# Shaping a nanobody against a PCC domain protein

The target is a PCC domain-containing protein from Actinoplanes, possibly just one domain of it. The site spans a helix (E29 to L31), the following loop (D32 to S34), a strand-and-loop patch from I3 to I10, and the stretch from A116 to S120, with R76 alongside.

Target: MDIESDGSRIFVRVDRGEDVVATVRLAVERLDLSAAVVTSGVGMVQAAELGSAAGGGKRSFPGLLDLSSLSGSVLRRHGTQVARLQAVLNDARNRTVGGRLIAARCHGVVGVLLAAVDLSMDVSEPPR

Starting nanobody: QVQLVESGGGLVQAGDSLRLSCAASGRAASLNSMGWFRQALGKEREFVAVIGNSGGSTYYTDSVKGRFTISRDNAKNTVYLQMNSLKPEDTAVYYCARILILRDDDGIRILGADYWGQGTQVTVSS

Co-folded model of the target and the binder:
């Protein structure tokens, strides 16, 4: 991966063969961020795994999909990092699938935009 | 937004100590790596020290290692620079900033710094 920054805006390039979720988590860790919001993610992925927001089962998509939207958060609570990312992906026939992104392997390149967030005032309940 | 105010500068003699303080206000200060730069007259601003958001990770420029110690108190939103064994070469305006660092197996790289304070003058006479 490569990381570039323009103040609080952070650009992460996910390289071929890297997992998108794992790379975003590693970027947040290397940047020593307690919280980050993912605002955009675009590129081609394969072997995507999607879960439901309610924590139901997961679905696997072995083929190539076009990642058109990625959003969510990476938060550190009680020394533990928690990532919750939602994705929109399209297949070659423009059929759309969406859900919580558990994993996706980068095919070519994926660009991810993050913002650092101050959570010293955001207190008791995580967003759902 | 973050506001940073430096204090604790002054005129001292070589071998003396000073402690600089950087008081942060606003919502982001306790969540970011914070640190110090300095600018001597006629020179470019240079990195001095940085401390991670949790206070565990610290990095120093070579010329201050062993003499300067950075620390933070997140309850007070304050970052400190303890400067011991001061030398005339340490004479500069010291600036506090939020610092975005990248840590990897090869060390650290500073990606950016912002929310600069106004600076505090440190003068070390021989």
């Amino acid at each position: 991966m490569d990381i570039e920054s323009d103040g609080s805006r952070i650009f992460v390039r996910v390289d071929r063969g890297e997992d998108v979720v794992a790379t975003v988590r590693l970027a947040v860790e290397r940047l020593d961020l307690s919280a980050a919001v993912v605002t955009s993610g675009v590129g081609m992925v394969q072997a995507a795994e999607l879960g439901s927001a309610a924590g139901g089962g997961k679905r696997s998509f072995p083929g190539l999909l076009d990642l058109s939207s990625l959003s969510g958060s990476v938060l550190r609570r009680h020394g533990t990092q928690v990532a919750r990312l939602q994705a929109v992906l399209n297949d070659a026939r423009n059929r759309t699938v969406g859900g919580r992104l558990i994993a996706a392997r980068c095919h070519g390149v994926v660009g991810v935009l993050l913002a650092a967030v101050d959570l010293s005032m955001d207190v008791s309940e995580p967003p759902r | 937004q973050v506001q940073l105010v430096e204090s604790g500068g002054g005129l001292v003699q070589a071998g003396d100590s000073l402690r600089l303080s950087c008081a942060a206000s606003g919502r982001a200060a306790s969540l970011n790596s914070m640190g110090w730069f300095r600018q001597a007259l006629g020179k470019e601003r240079e990195f001095v020290a940085v401390i991670g958001n949790s206070g565990g990770s610290t990095y120093y420029t070579d010329s201050v290692k062993g003499r300067f110690t950075i620390s933070r108190d997140n309850a007070k939103n304050t970052v400190y620079l303890q400067m011991n064994s001061l030398k005339p070469e340490d004479t500069a305006v010291y600036y506090c900033a939020r610092i975005l660092i990248l840590r990897d197996d090869d060390g650290i790289r500073i990606l950016g710094a912002d929310y600069w304070g106004q600076g505090t003058q440190v003068t070390v006479s021989s």

Numbering runs sequentially along each chain, without an antibody scheme. All structures and verdicts here come from a model's predictions, not from the lab. Each round makes substitutions in the nanobody and compares the result with the incumbent, the best design so far.

## The target's S5 and D32

What does L111Y do in CDR3?

Prediction: it ranks lower. The binder's L111 rests against the target's S5, and with tyrosine the model cannot settle on a binding arrangement. The larger ring may be hard to accommodate.

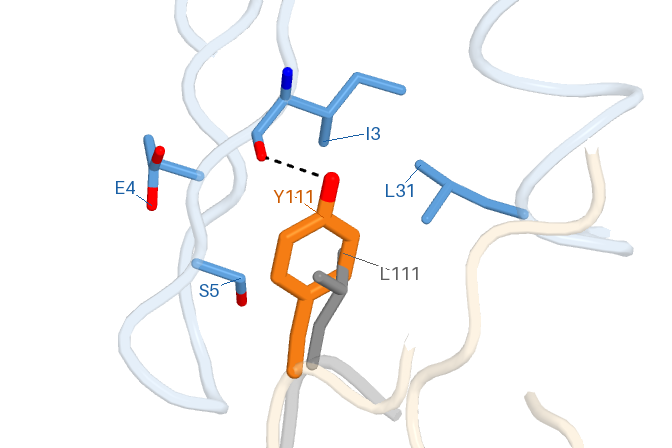
L111Y near target I3, S5 and L31, with the old side chain gray, the new one orange and target residues blue. Dashes in these pictures mark polar contacts in a single prediction; the text goes by what most predictions agree on, which may be fewer bonds.

How does N53Q/L111A fare?

Prediction: the pair is disfavored. In CDR2, N53 hydrogen-bonds to the target's D32 through both backbone and side chain. Glutamine lengthens that side chain, while alanine shortens the one touching target S5. The complex becomes uncertain, and either could be responsible.

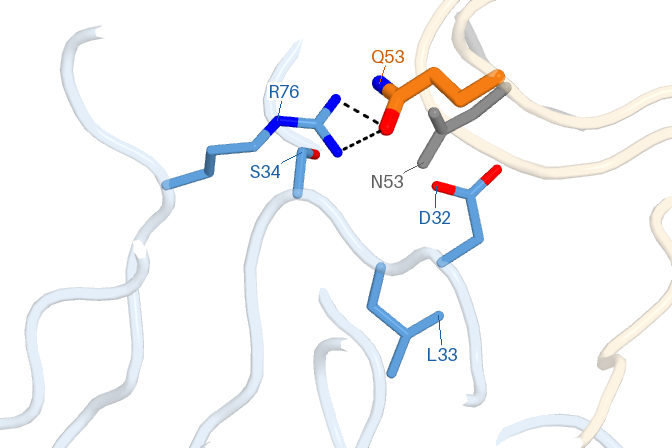
N53Q beside target D32, L33, S34 and R76.

And S33G/L111R?

Prediction: predicted affinity falls, with no dependable placement of the binder. S33 in CDR1 only grazes the target's D32, but glycine may loosen the backbone, and arginine puts a charge where leucine met target S5.

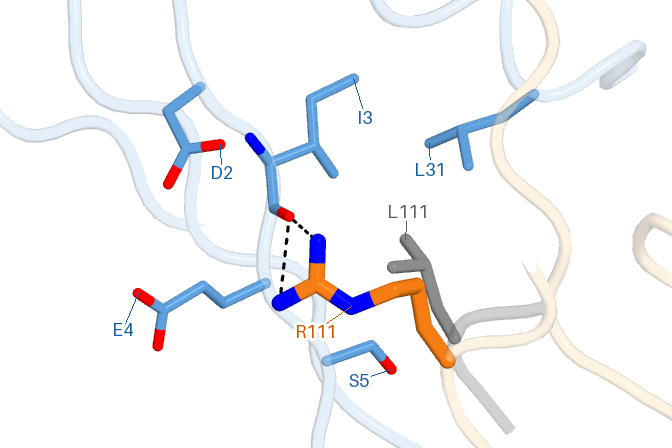
L111R beside target D2 to S5 and L31.

## CDR3 at the helix, CDR1 at D118

What comes of R103K in CDR3?

Prediction: it ranks higher and becomes the incumbent. Lysine keeps arginine's salt bridge to target D32 and its backbone pairing with target R30. It gives up a hydrogen bond to the target's E29 backbone but gains another bond and closer contact with R30. The shorter side chain may fit this helix end better.

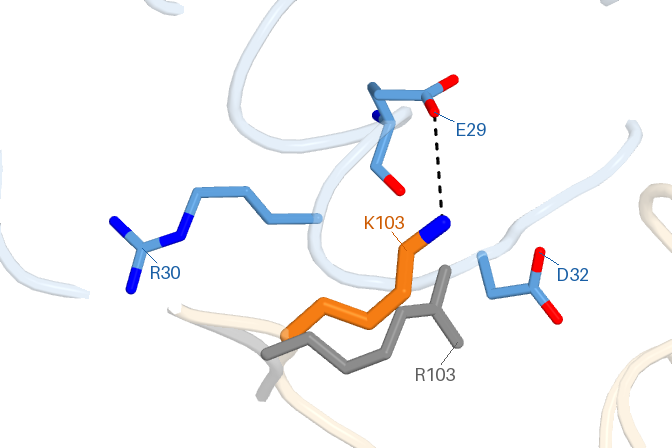
R103K with target E29, R30 and D32.

How about L102Q/K103R?

Prediction: it ranks far lower, and the model loses confidence in the complex. The binder's L102 nestles against target I3, R30 and L31, a largely greasy surface that plausibly suits glutamine poorly. The pair also undoes the lysine gain, so the costs cannot be separated.

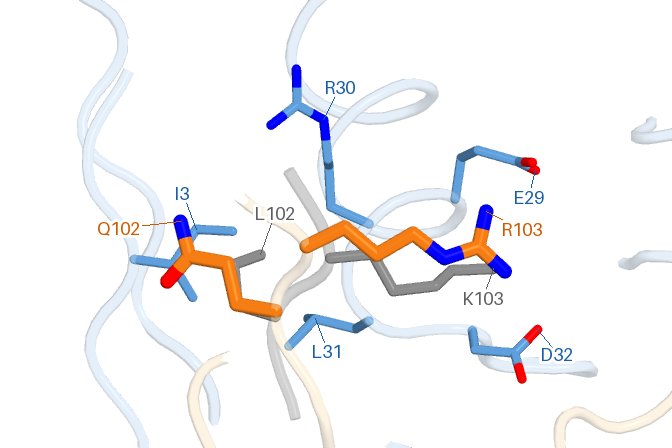
L102Q/K103R with target I3 and E29 to D32.

What happens with S30Y in CDR1?

Prediction: the ranking is essentially unchanged, and the incumbent stays. Serine hydrogen-bonds to the target's D118, whereas tyrosine finds no lasting partner. That bond apparently contributes little.

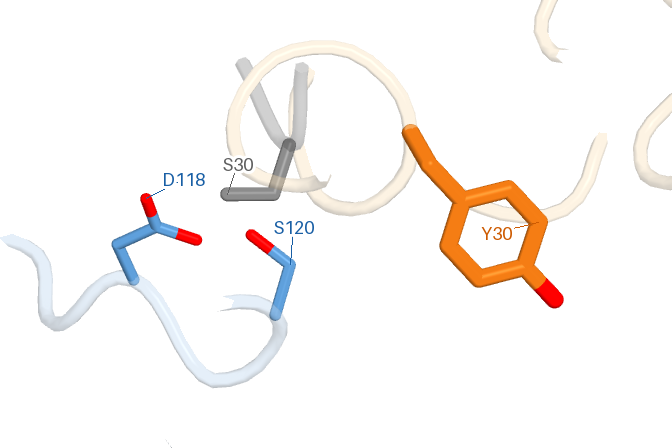
S30Y near target D118 and S120.

Where does L102E/K103D land?

Prediction: predicted affinity falls sharply, and no reliable arrangement emerges. Glutamate brings charge to the leucine's hydrophobic contact, while aspartate replaces the positive partner of target D32. Repulsion from D32 and nearby E29 is a likely contributor.

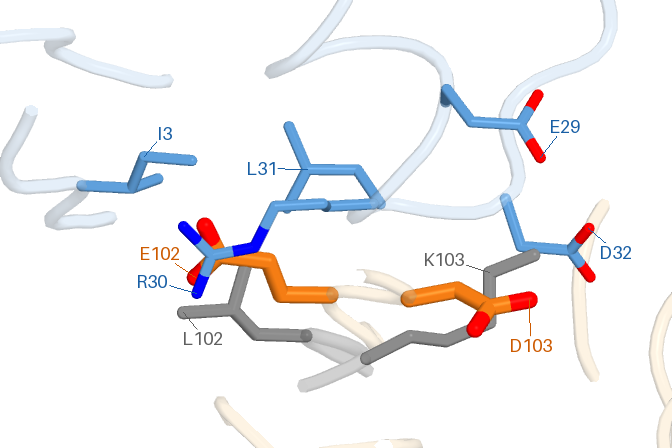
L102E/K103D laid onto the earlier design's pose, with target I3 and E29 to D32.

What about D104F/L111A in CDR3?

Prediction: the calculation strongly disfavors it and cannot place the binder with confidence. In the incumbent, D104 only brushes target R30, and L111 only brushes target I3 and L31. Such light contacts do not explain so large a drop.

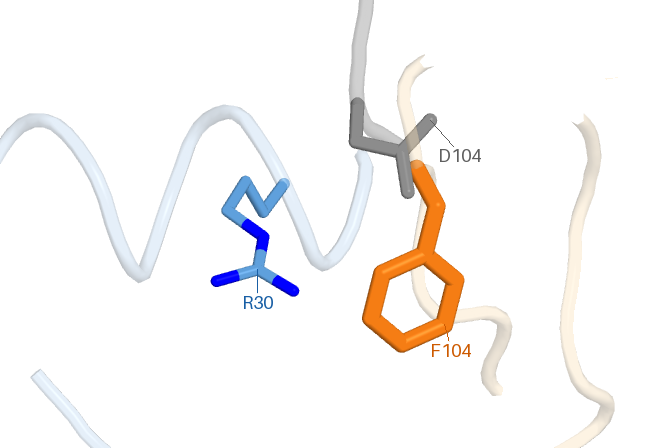
D104F beside target R30.

## The loops around D118 and D32

How does the model judge S30R/G55S?

Prediction: predicted affinity rises, and both substitutions carry forward. The binder's new R30 forms a salt bridge with target D118 and a hydrogen bond to S120. In CDR2, S55 bonds to target D32 through backbone and side chain, where glycine had no stable contact. Binder S54 also settles against target D32 and S34, though binder S33 loses a bond to D32. Both substitutions offer partners to acidic residues, and neither can take sole credit.

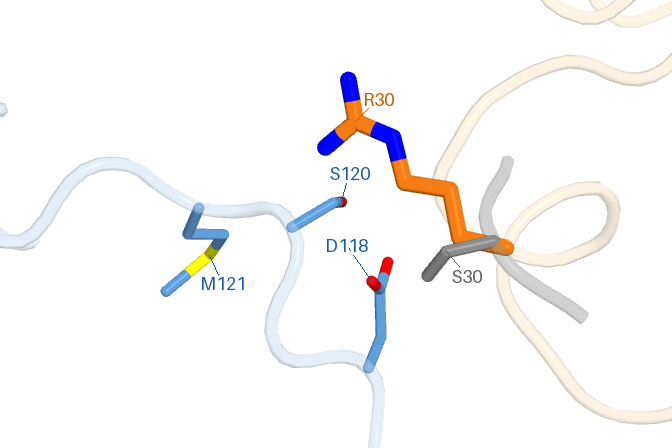
S30R with target D118, S120 and M121.

What does G52S/S55L bring to CDR2?

Prediction: it ranks lower. Position 52 skims target D32 either way, but leucine has no hydroxyl and loses both of S55's bonds to D32. Binder S54 also loses its snug fit against target D32 and S34 and a bond to R76. New bonds from binder S33 and S54 to D32 apparently fail to compensate.

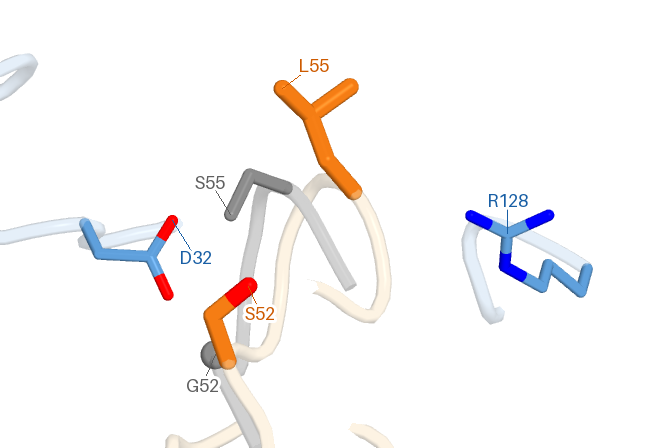
G52S/S55L with target D32 and R128.

## The patch around I3 and G7

What does L102Q do alone?

Prediction: the design ranks far lower. Glutamine still touches target I3 but loses leucine's contacts with R30 and L31. Next door, binder K103 drops hydrogen bonds to target E29 and R30, and binder S54 leaves target S34. This suggests the leucine both covers a hydrophobic patch and positions its neighbor.

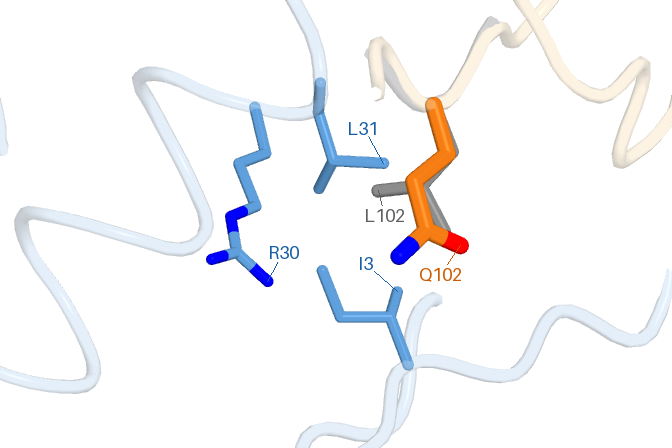
L102Q with target I3, R30 and L31.

What is the effect of G112N in CDR3?

Prediction: the calculation favors it, making it the incumbent. Glycine makes no consistent contact, while asparagine reaches the target's G7. Since G7 has no side chain, it may leave room for a close approach.

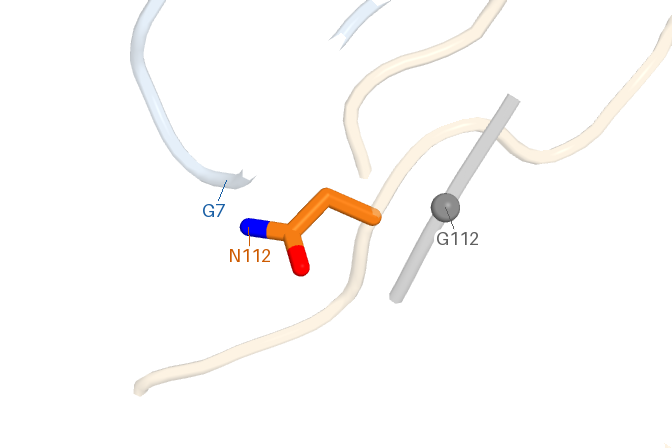
G112N beside target G7.

How does L102Q fare with N112 in place?

Prediction: it ranks lower. Glutamine again keeps target I3 and loses R30 and L31. Binder K103 sheds a bond to target R30, binder R98 loses a salt bridge to target D118, and binder L111 leaves target S5. The preference for leucine holds in both backgrounds.

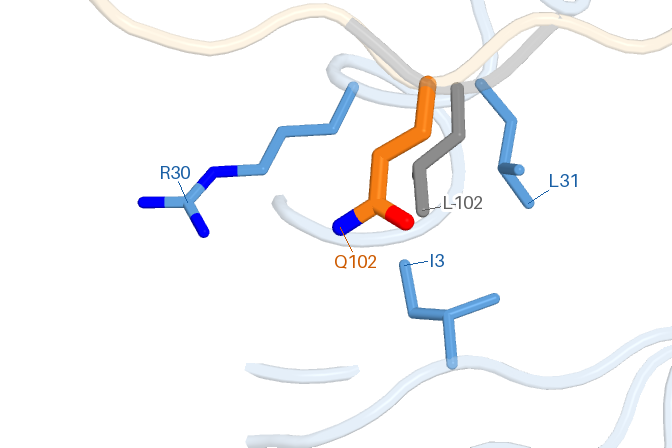
L102Q in the N112 design, with target I3, R30 and L31.

## Either side of the D32 to S34 loop

What follows from N32Y/S54A?

Prediction: the pair ranks higher and takes over as incumbent. In CDR1, asparagine only skims target L33 and A116 to D118. Tyrosine lies against L33 and A116 and hydrogen-bonds to the target's G7 backbone, a natural use of a ring tipped with a hydroxyl. Alanine gives up serine's bond to target R76 but pairs backbones with D32 and fits against D32 to S34.

Binder L31 also gains target A116, while binder N53, R98 and L111 lose contacts with target S34, D118 and S5, respectively. The improvement belongs to the two substitutions jointly.

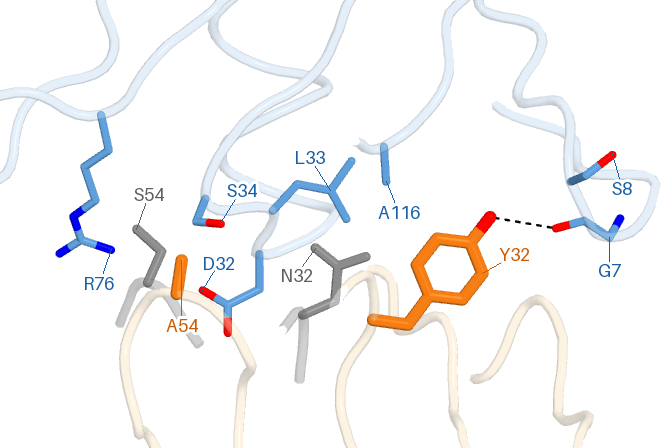
N32Y/S54A with target G7, D32 to S34, R76 and A116.

How does G52I/A54I turn out?

Prediction: predicted affinity drops steeply, and the binder's position becomes uncertain. G52 sits at the edge of target D32, and A54 lies tight against the loop. Two branched side chains probably crowd that backbone approach, though neither is tested alone.

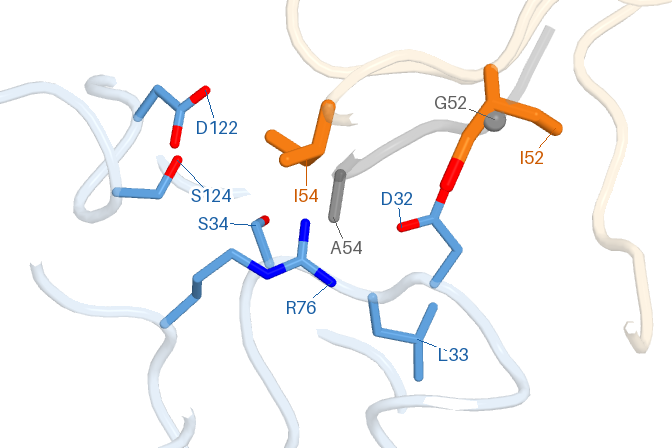
G52I/A54I with target D32 to S34 and R76.

And N53Y/L111Q?

Prediction: it is disfavored. Tyrosine keeps position 53's backbone bond to target D32, and glutamine trades leucine's faint contacts for a hydrogen bond to the target's I3 backbone. The contacts give no clear reason for the decline.

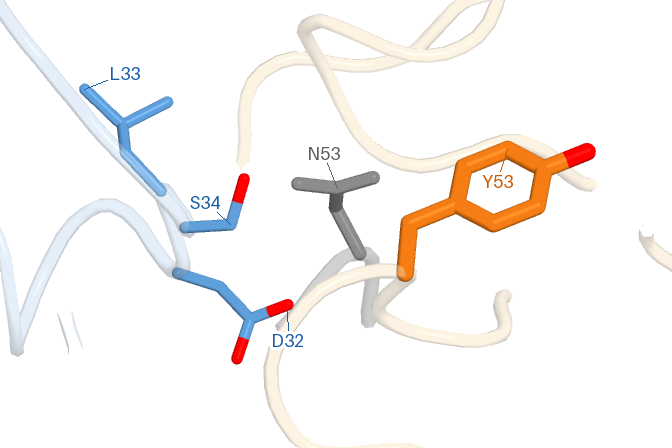
N53Y beside target D32, L33 and S34.

## What this target wants

The best design comes from round 14 and carries S30R/N32Y/S54A/G55S/R103K/G112N. It ranks far higher than the start, with a confidently predicted interface.

Final nanobody: QVQLVESGGGLVQAGDSLRLSCAASGRAARLYSMGWFRQALGKEREFVAVIGNASGSTYYTDSVKGRFTISRDNAKNTVYLQMNSLKPEDTAVYYCARILILKDDDGIRILNADYWGQGTQVTVSS

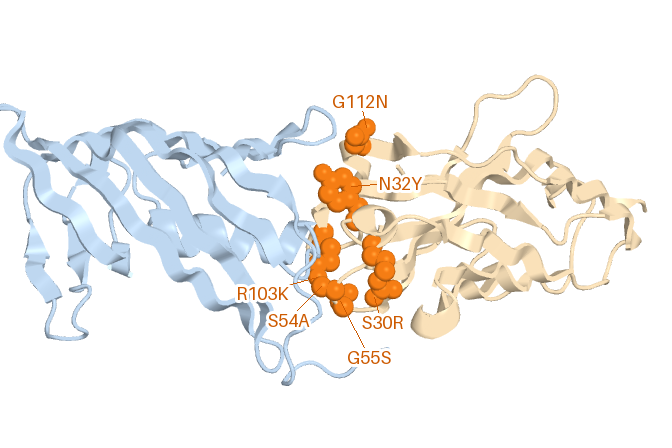
The final complex, with the target pale blue, the binder pale orange and side chains that differ from the start as orange spheres.

The predictions favor surrounding the target's D32 with hydrogen-bond donors and positive charge. Binder positions 53 to 55 supply backbone bonds, with small residues at 52 and 54 and serine at 55. Lysine, preferred over arginine at 103, bridges target D32 and E29 while its backbone grips target R30.

They also favor hydrophobic cover beside that polar center: binder L102 on target R30 and L31, binder L100 on target I10 and L31, and binder Y32 on target L33 and A116. At the edges, binder L31 covers target A116 to D118, and asparagine is preferred to glycine at 112. Target D118 suits an arginine partner, although in the final model that is binder R27, and the contact made by binder R30 does not persist.

The clearest thing to avoid is a polar replacement for L102. Designs with acids at 102 and 103, bulk at 52 and 54, or any tested replacement for L111 also rank lower, though most of that evidence comes from paired substitutions.